Client: The target is an IDEAL domain-containing protein from Metabacillus: MKIPSKKDNEKSILAIARWKMENEFLLKMLKNSFLQYGRDLDIDPLSKDDSLQLIEKITNEKDKDTEWYEVVEDVVYSYLTNQE

The starting binder is this nanobody: QVQLQESGGGLVQAGGSLRLSCAASGIIISSVVVAWYRQTPGKQRERIAIIFLGGEIYYVDSVKGRFTISRDDAKNTMYLQMNSLIPEDTAVYYCNLLRLRGGRLDHFWGRGTQVTVSS

Predicted structure:
């Protein structure tokens, strides 16, 4: 059985905060994309785990043939429809 | 109970027009995101037109300028007007509703209507 430690929690919070600081334009695109579907992240935020998952997907799915807004939309739609 | 009934598909010559309809019951379409998808054999279903909750409309490039998504809130029906049809538009067309519940989207699908465009 794995028990979450205080140290693991702090790493996740810091990683999310750093990404937000380094990627303000992507954060704005992300918030706008959620809002188009009716979810206001300022009122109903993502969990820490979901935030890390979305950040990783956005970072990993961008390539030279896609635009950032396309990546963000795909990631948000996949998350909201729970197609896992 | 949510039900979607598509109509208006059929066979049409290239250059022609069709209007697809999707009548909804058990859900108010003005309160959800509405979209049209299409699917050709062997390929994944493609979202071609969407109306977001704020009323913003998007189209994929292949249909932009030729197709128009709309809705009639009084009839609880959405539409896809398809002009200047080409053989590449041949597909099964599906209406789709996306309702936000618990921070996630529930989607509802119609059964689809065949559109065949002959050269």
């Amino acid at each position: 059985m794995k028990i979450p430690s205080k140290k693991d929690n702090e790493k996740s919070i810091l990683a999310i905060a750093r990404w937000k600081m380094e990627n303000e334009f992507l954060l704005k695109m992300l918030k706008n994309s959620f809002l188009q579907y009716g979810r206001d992240l300022d009122i109903d935020p993502l969990s820490k785990d979901d935030s890390l998952q979305l950040i990783e997907k956005i970072t990993n799915e961008k390539d030279k043939d896609t635009e950032w807004y396309e990546v963000v939309e795909d990631v948000v739609y996949s998350y909201l429809t729970n197609q896992e | 109970q949510v039900q979607l009934q598509e109509s208006g598909g059929g066979l049409v010559q290239a250059g022609g027009s069709l209007r697809l309809s999707c009548a909804a019951s058990g859900i108010i379409i003005s309160s959800v995101v509405v979209a049209w998808y299409r699917q050709t054999p062997g390929k994944q279903r493609e979202r071609i037109a969407i109306i977001f909750l704020g009323g913003e409309i998007y189209y994929v490039d292949s249909v932009k300028g030729r197709f128009t998504i709309s809705r009639d809130d009084a009839k609880n029906t959405m539409y896809l007007q398809m002009n200047s049809l080409i053989p590449e538009d041949t597909a099964v067309y599906y209406c789709n509703l996306l309702r936000l519940r618990g921070g996630r989207l529930d989607h509802f699908w119609g059964r689809g209507t065949q559109v065949t465009v002959s050269s």

How does it sit?

Consultant: Structures and outcomes here are all computed, with no experiment to confirm them. Numbering runs sequentially along each chain, not by an antibody scheme.

The binder's V33, F52 and L105 gather around target Y37, while the backbones of L53 and L105 hydrogen-bond to those of target Q36 and L80, respectively. In CDR3, L100 and G103 meet the loop around target R39, and R104 pairs with target D50. In the framework, R47 pairs with target E73, and the binder's own Y37 hydrogen-bonds to target Y77. This design is our first template.

Client: Should L100W be considered a gain-of-binding mutant?

Consultant: No, it is predicted to lose binding. The binder's L100 rests against target G38 and R39, and with tryptophan the complex cannot be placed reliably. The large ring may fit that loop poorly.

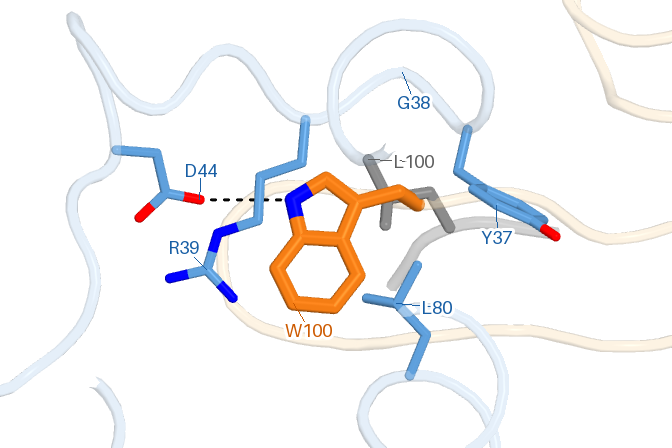
L100W, with the old side chain gray, the new one orange, and target Y37, G38, R39, D44 and L80 blue. Throughout, dashed lines are the polar contacts of just the one model drawn; the text goes by what most predictions agree on, which may be fewer bonds.

Client: Is binding enhanced by L105R?

Consultant: No, predicted binding is greatly diminished. The binder's L105 nestles among target Y37, L80 and T81, whereas the mutant finds no dependable position. Burying a charge in that largely nonpolar patch is probably costly.

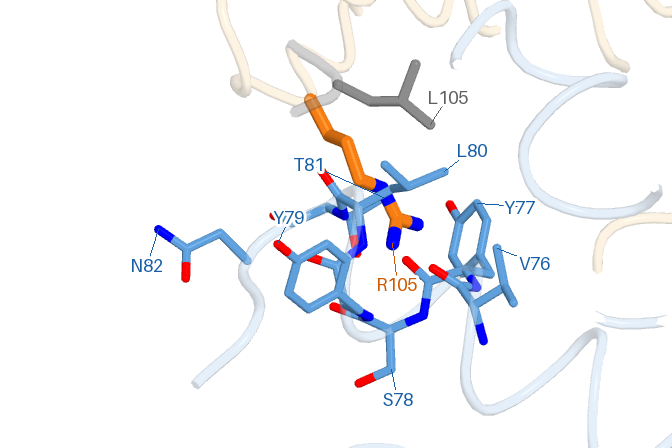
L105R laid onto the template's pose, near target Y77, L80 and T81.

Client: If we make H107E, do we lose affinity?

Consultant: No, we gain predicted affinity, and this mutant becomes the template. The CDR3 histidine only grazes target T81; glutamate rests against it and hydrogen-bonds to target Y77. The binder's L98 also settles against target Y37 and Y77, so the benefit may be partly indirect.

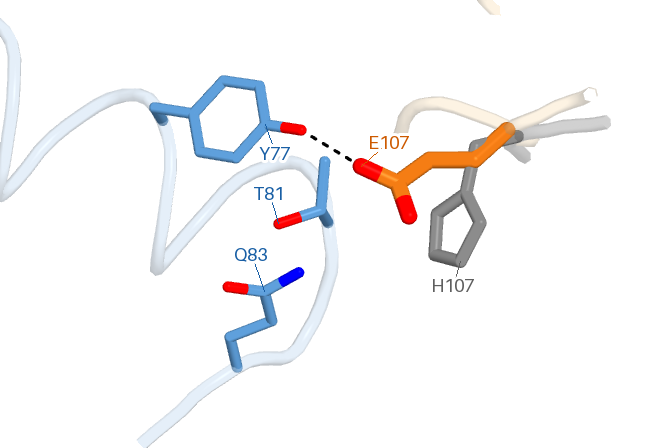
H107E with target Y77, T81 and Q83.

Client: What would you expect from F52K?

Consultant: Expect stronger binding, probably. Like phenylalanine, this CDR2 lysine lies against target Q36 and Y37, but it adds a hydrogen bond to Q36 and a salt bridge to target E73. That apparently outweighs losing the binder's L98 contact with target Y37 and its E107 bond to target Y77. F52K joins the template.

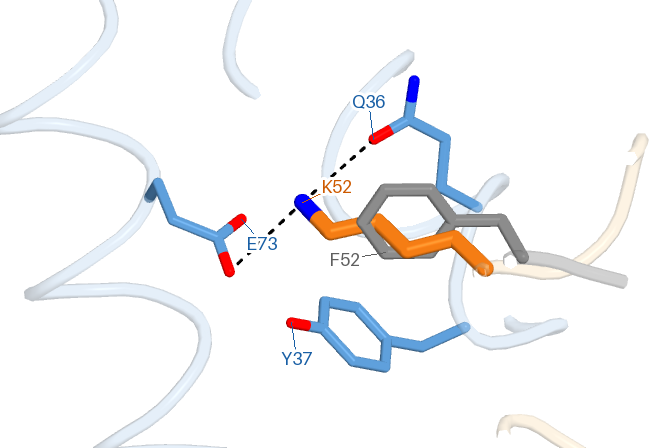
F52K with target Q36, Y37 and E73.

Client: Does the L100F mutant hold onto the target as well as before?

Consultant: No, it is predicted to hold on far less well. Phenylalanine keeps leucine's contacts with target G38 and R39, but the binder's R104 loses its salt bridge to target D50. The ring may disturb CDR3, though the contacts hardly explain so large a drop.

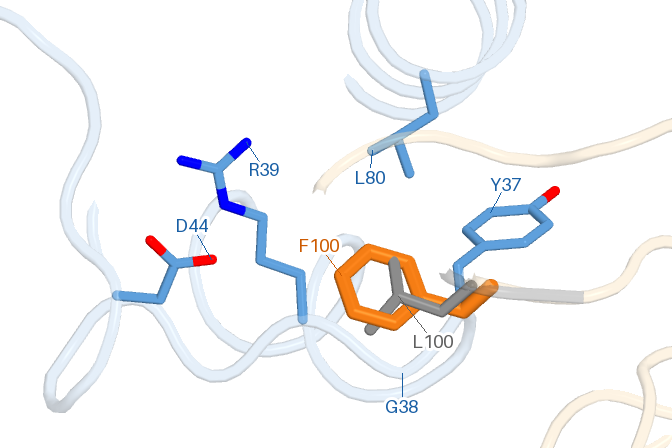
L100F with target G38, R39 and their neighbors.

Client: Does E107Q count as a gain-of-binding substitution?

Consultant: Yes, it gains predicted binding and enters the template. Glutamine sits against target T81 just as glutamate does, and the binder's R47 loses a hydrogen bond to target Y37, so the contacts don't explain the gain. Perhaps a neutral amide is easier to shield from water than a carboxylate.

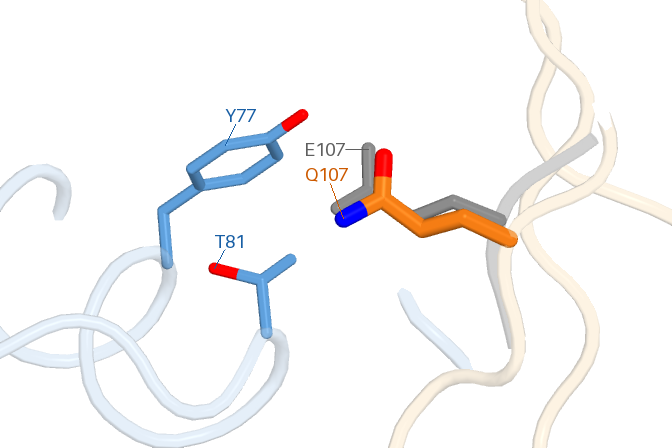
E107Q with target Y77 and T81.

Client: On this template, is binding enhanced by L105R?

Consultant: No, modelled binding is again sharply diminished. Leucine still contacts target Y37, L80 and T81, and arginine again leaves the binding geometry uncertain. The gains elsewhere do not appear to compensate.

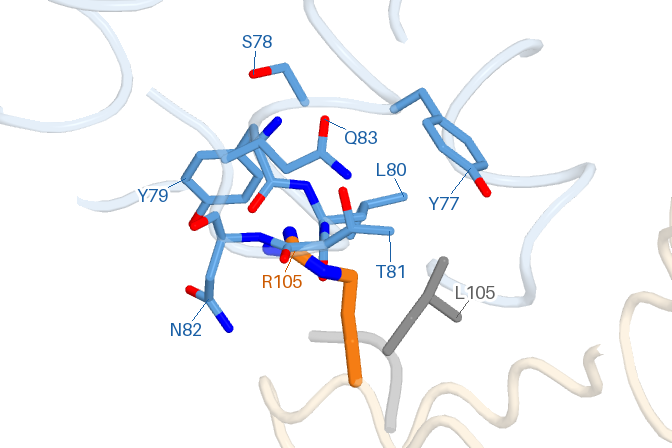
L105R overlaid on the updated template's pose, near target Y77, L80 and T81.

Client: If we make L100I, do we lose affinity?

Consultant: Yes, predicted affinity falls steeply. Leucine's fit against target G38 and R39 gives way to an unreliable complex. Isoleucine is the same size but branches nearer the backbone, which suggests, alongside the aromatic mutants, that this site depends on shape.

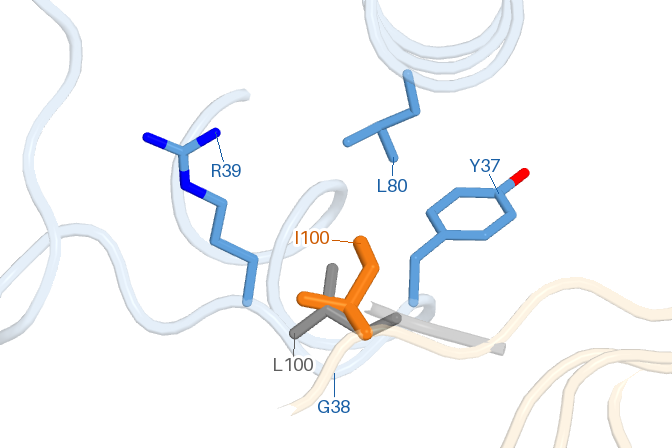
L100I with target Y37, G38, R39 and L80.

Client: What would you expect if I50V were applied?

Consultant: Expect much weaker binding, likely. The CDR2 isoleucine only brushes target Y37 and Y77, and valine only brushes E73. The binder's R47 regains its bond to target Y37, but like charges approach: binder D61 to target E70, and binder R104 to target R39. The smaller side chain may let the binder shift unfavorably.

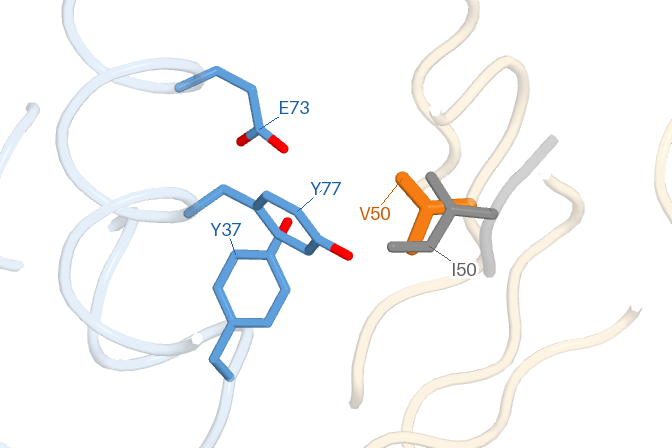
I50V with target Y37, E73 and Y77.

Client: Does the L98W mutant still hold on as well?

Consultant: No, its predicted hold is far weaker. The binder's L98, in CDR3, leans on target Y77, and tryptophan yields no trustworthy arrangement. There may be too little room for its double ring.

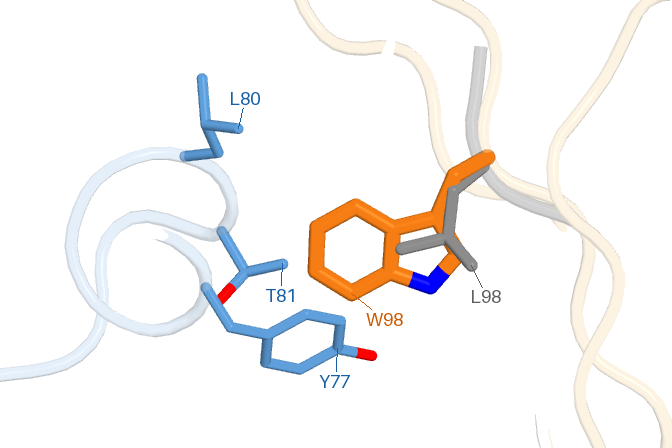
L98W laid onto the template's pose, with target Y77, L80 and T81.

Client: Should N96Y be considered a gain-of-binding mutant?

Consultant: No, it loses a great deal of predicted binding. The binder's N96, at the base of CDR3, scarcely reaches target Y77, and with tyrosine the binder's placement becomes doubtful. A light contact need not mean there is space to fill.

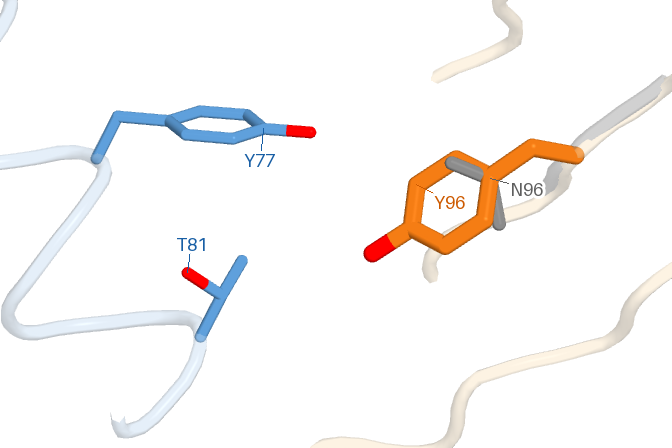
N96Y laid onto the template's pose, with target Y77 and T81.

Client: Is binding enhanced by K52Y?

Consultant: No, computed binding is diminished. Tyrosine keeps the contacts with target Q36 and Y37 and lies against E73, but a hydrogen bond replaces the salt bridge there, and neighboring contacts rearrange. Since lysine outperforms both aromatic residues, its positive charge probably matters.

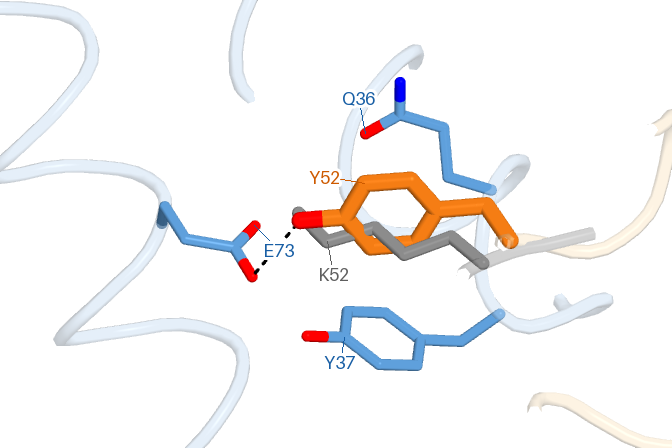
K52Y with target Q36, Y37 and E73.

Client: If we make R104L, do we lose affinity?

Consultant: No, predicted affinity is about the same, and the template keeps arginine. Leucine gives up the salt bridge to target D50 and the hydrogen bonds to Y79 and N82, yet still lies against Y79 and L80. Those polar bonds may add little over interactions with water.

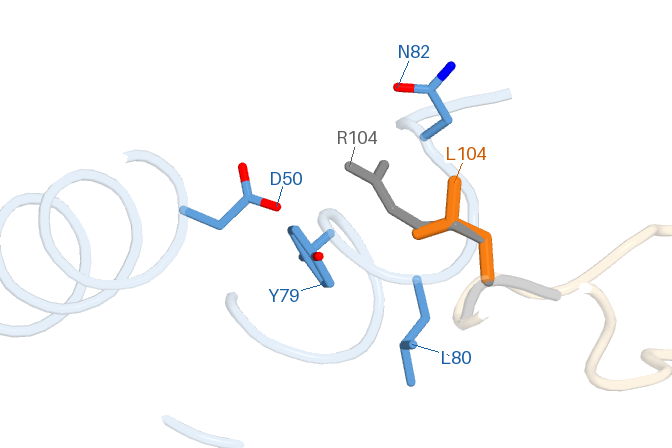
R104L with target D50, Y79, L80 and N82.

Client: What should we expect from G103M?

Consultant: Expect weaker binding, likely. Methionine keeps glycine's backbone hydrogen bond to target R39 and adds packing there, while the binder's R104 loses a hydrogen bond to target Y79 and leans on N82. The contacts give no clear cause; CDR3 may need glycine's backbone freedom.

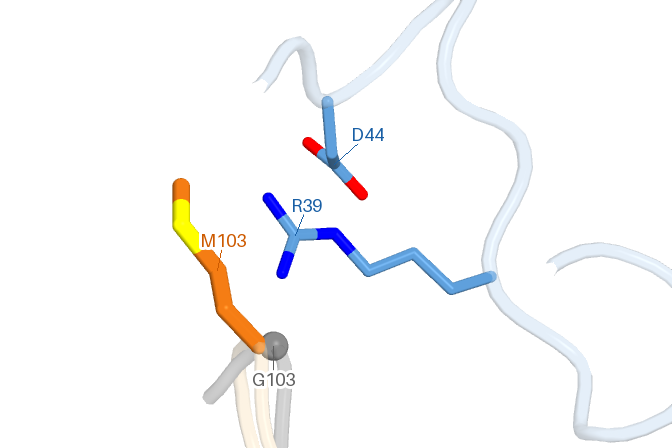
G103M with target R39 and D44.

Client: Does the L53D mutant hold on as well as the template?

Consultant: No, it is modelled as holding on far less well. The binder's L53 covers target Q36 and Y37 while bonding to the Q36 backbone, and aspartate leaves no convincing complex. A short, charged side chain probably cannot supply that nonpolar cover.

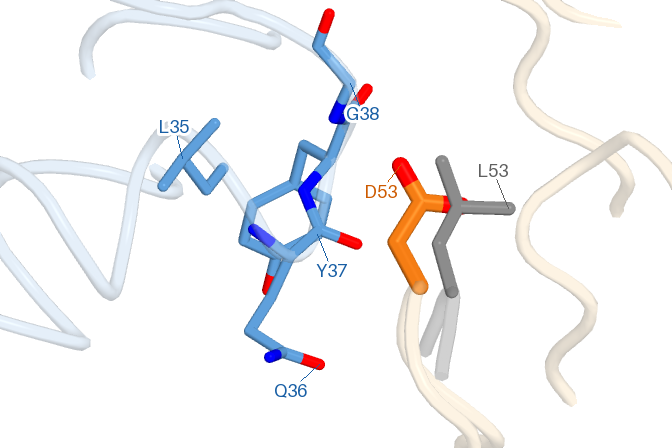
L53D laid onto the template's pose, with target L35, Q36, Y37 and G38.

Client: Is R104M a gain-of-binding substitution?

Consultant: No, the predicted effect is neutral, so the template stands. Methionine lies along target Y79, L80 and N82 without arginine's salt bridge or hydrogen bonds. As with leucine, nonpolar contact seems sufficient here.

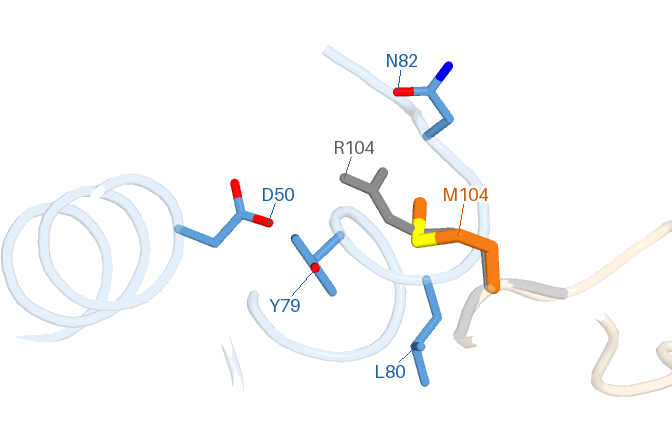
R104M with target D50, Y79, L80 and N82.

Client: Is binding enhanced by E56R?

Consultant: No, predicted binding is essentially unaltered, and the substitution is not kept. Either residue at this CDR2 position only skims target Q36, which probably explains why reversing the charge matters so little.

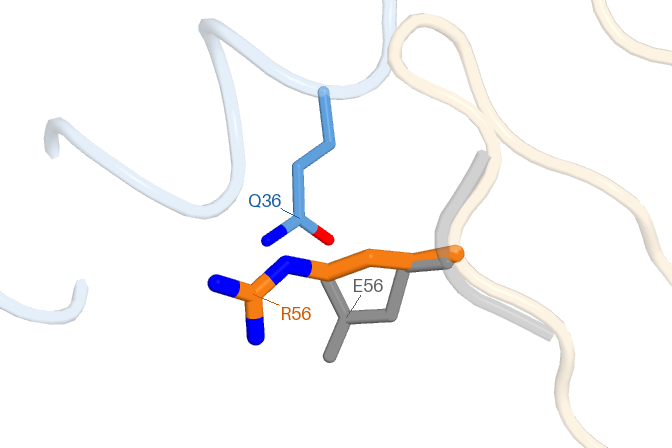
E56R with target Q36.

Client: If we make L105Y, do we lose affinity?

Consultant: Yes, predicted affinity falls sharply. Tyrosine still contacts target Y37 and L80 and adds a hydrogen bond to the Y37 backbone, but loses the T81 contact and the backbone bond to L80. The binder's L100 and G103 also lose their grip on target R39. Despite new contacts from binder R47 and I50, the larger ring seems to unseat CDR3.

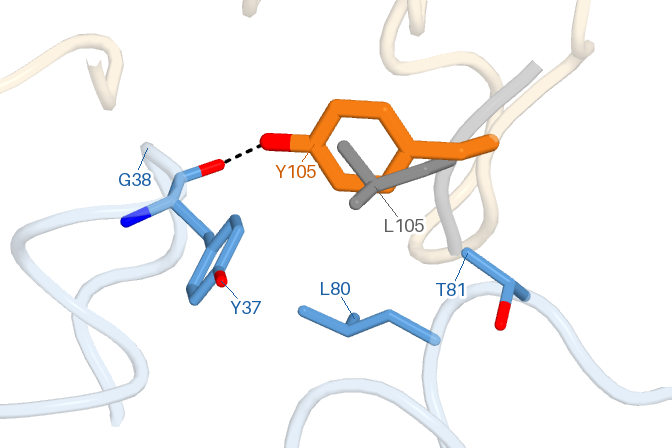
L105Y with target Y37, G38, L80 and T81.

Client: Which design comes out best overall?

Consultant: The one carrying F52K/H107Q, with position 107 reached by way of glutamate. It is predicted to bind far better than the start, and its interface is modelled with confidence: QVQLQESGGGLVQAGGSLRLSCAASGIIISSVVVAWYRQTPGKQRERIAIIKLGGEIYYVDSVKGRFTISRDDAKNTMYLQMNSLIPEDTAVYYCNLLRLRGGRLDQFWGRGTQVTVSS

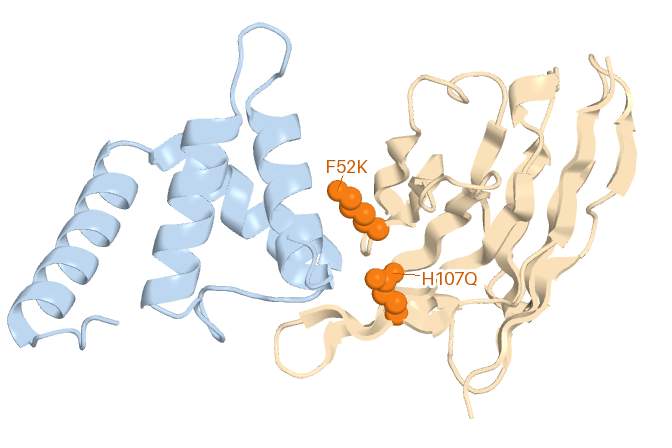
The whole final complex, with the target pale blue, the binder pale orange and the F52K/H107Q side chains as orange spheres.

Client: So what does this target want from a binder?

Consultant: The predictions favor closely fitted leucines at binder positions 53, 98, 100 and 105, covering the target's Q36 to R39 stretch and its helical Y77, L80 and T81. They also favor preserving the backbone hydrogen bonds to target Q36 and L80, along with the binder's I50, N96 and G103. At binder position 52 they prefer lysine, whose hydrocarbon stem can pack while its charged tip reaches target E73. At 107 they prefer glutamine, beside target T81.

Binder position 104 accepts arginine, leucine or methionine against target Y79 and L80, and position 56 tolerates either charge. The changes to avoid, by these predictions, are a charge in place of leucine at 53 or 105, aromatic bulk at 96, 98, 100 or 105, and even the modest reshaping of L100I or I50V.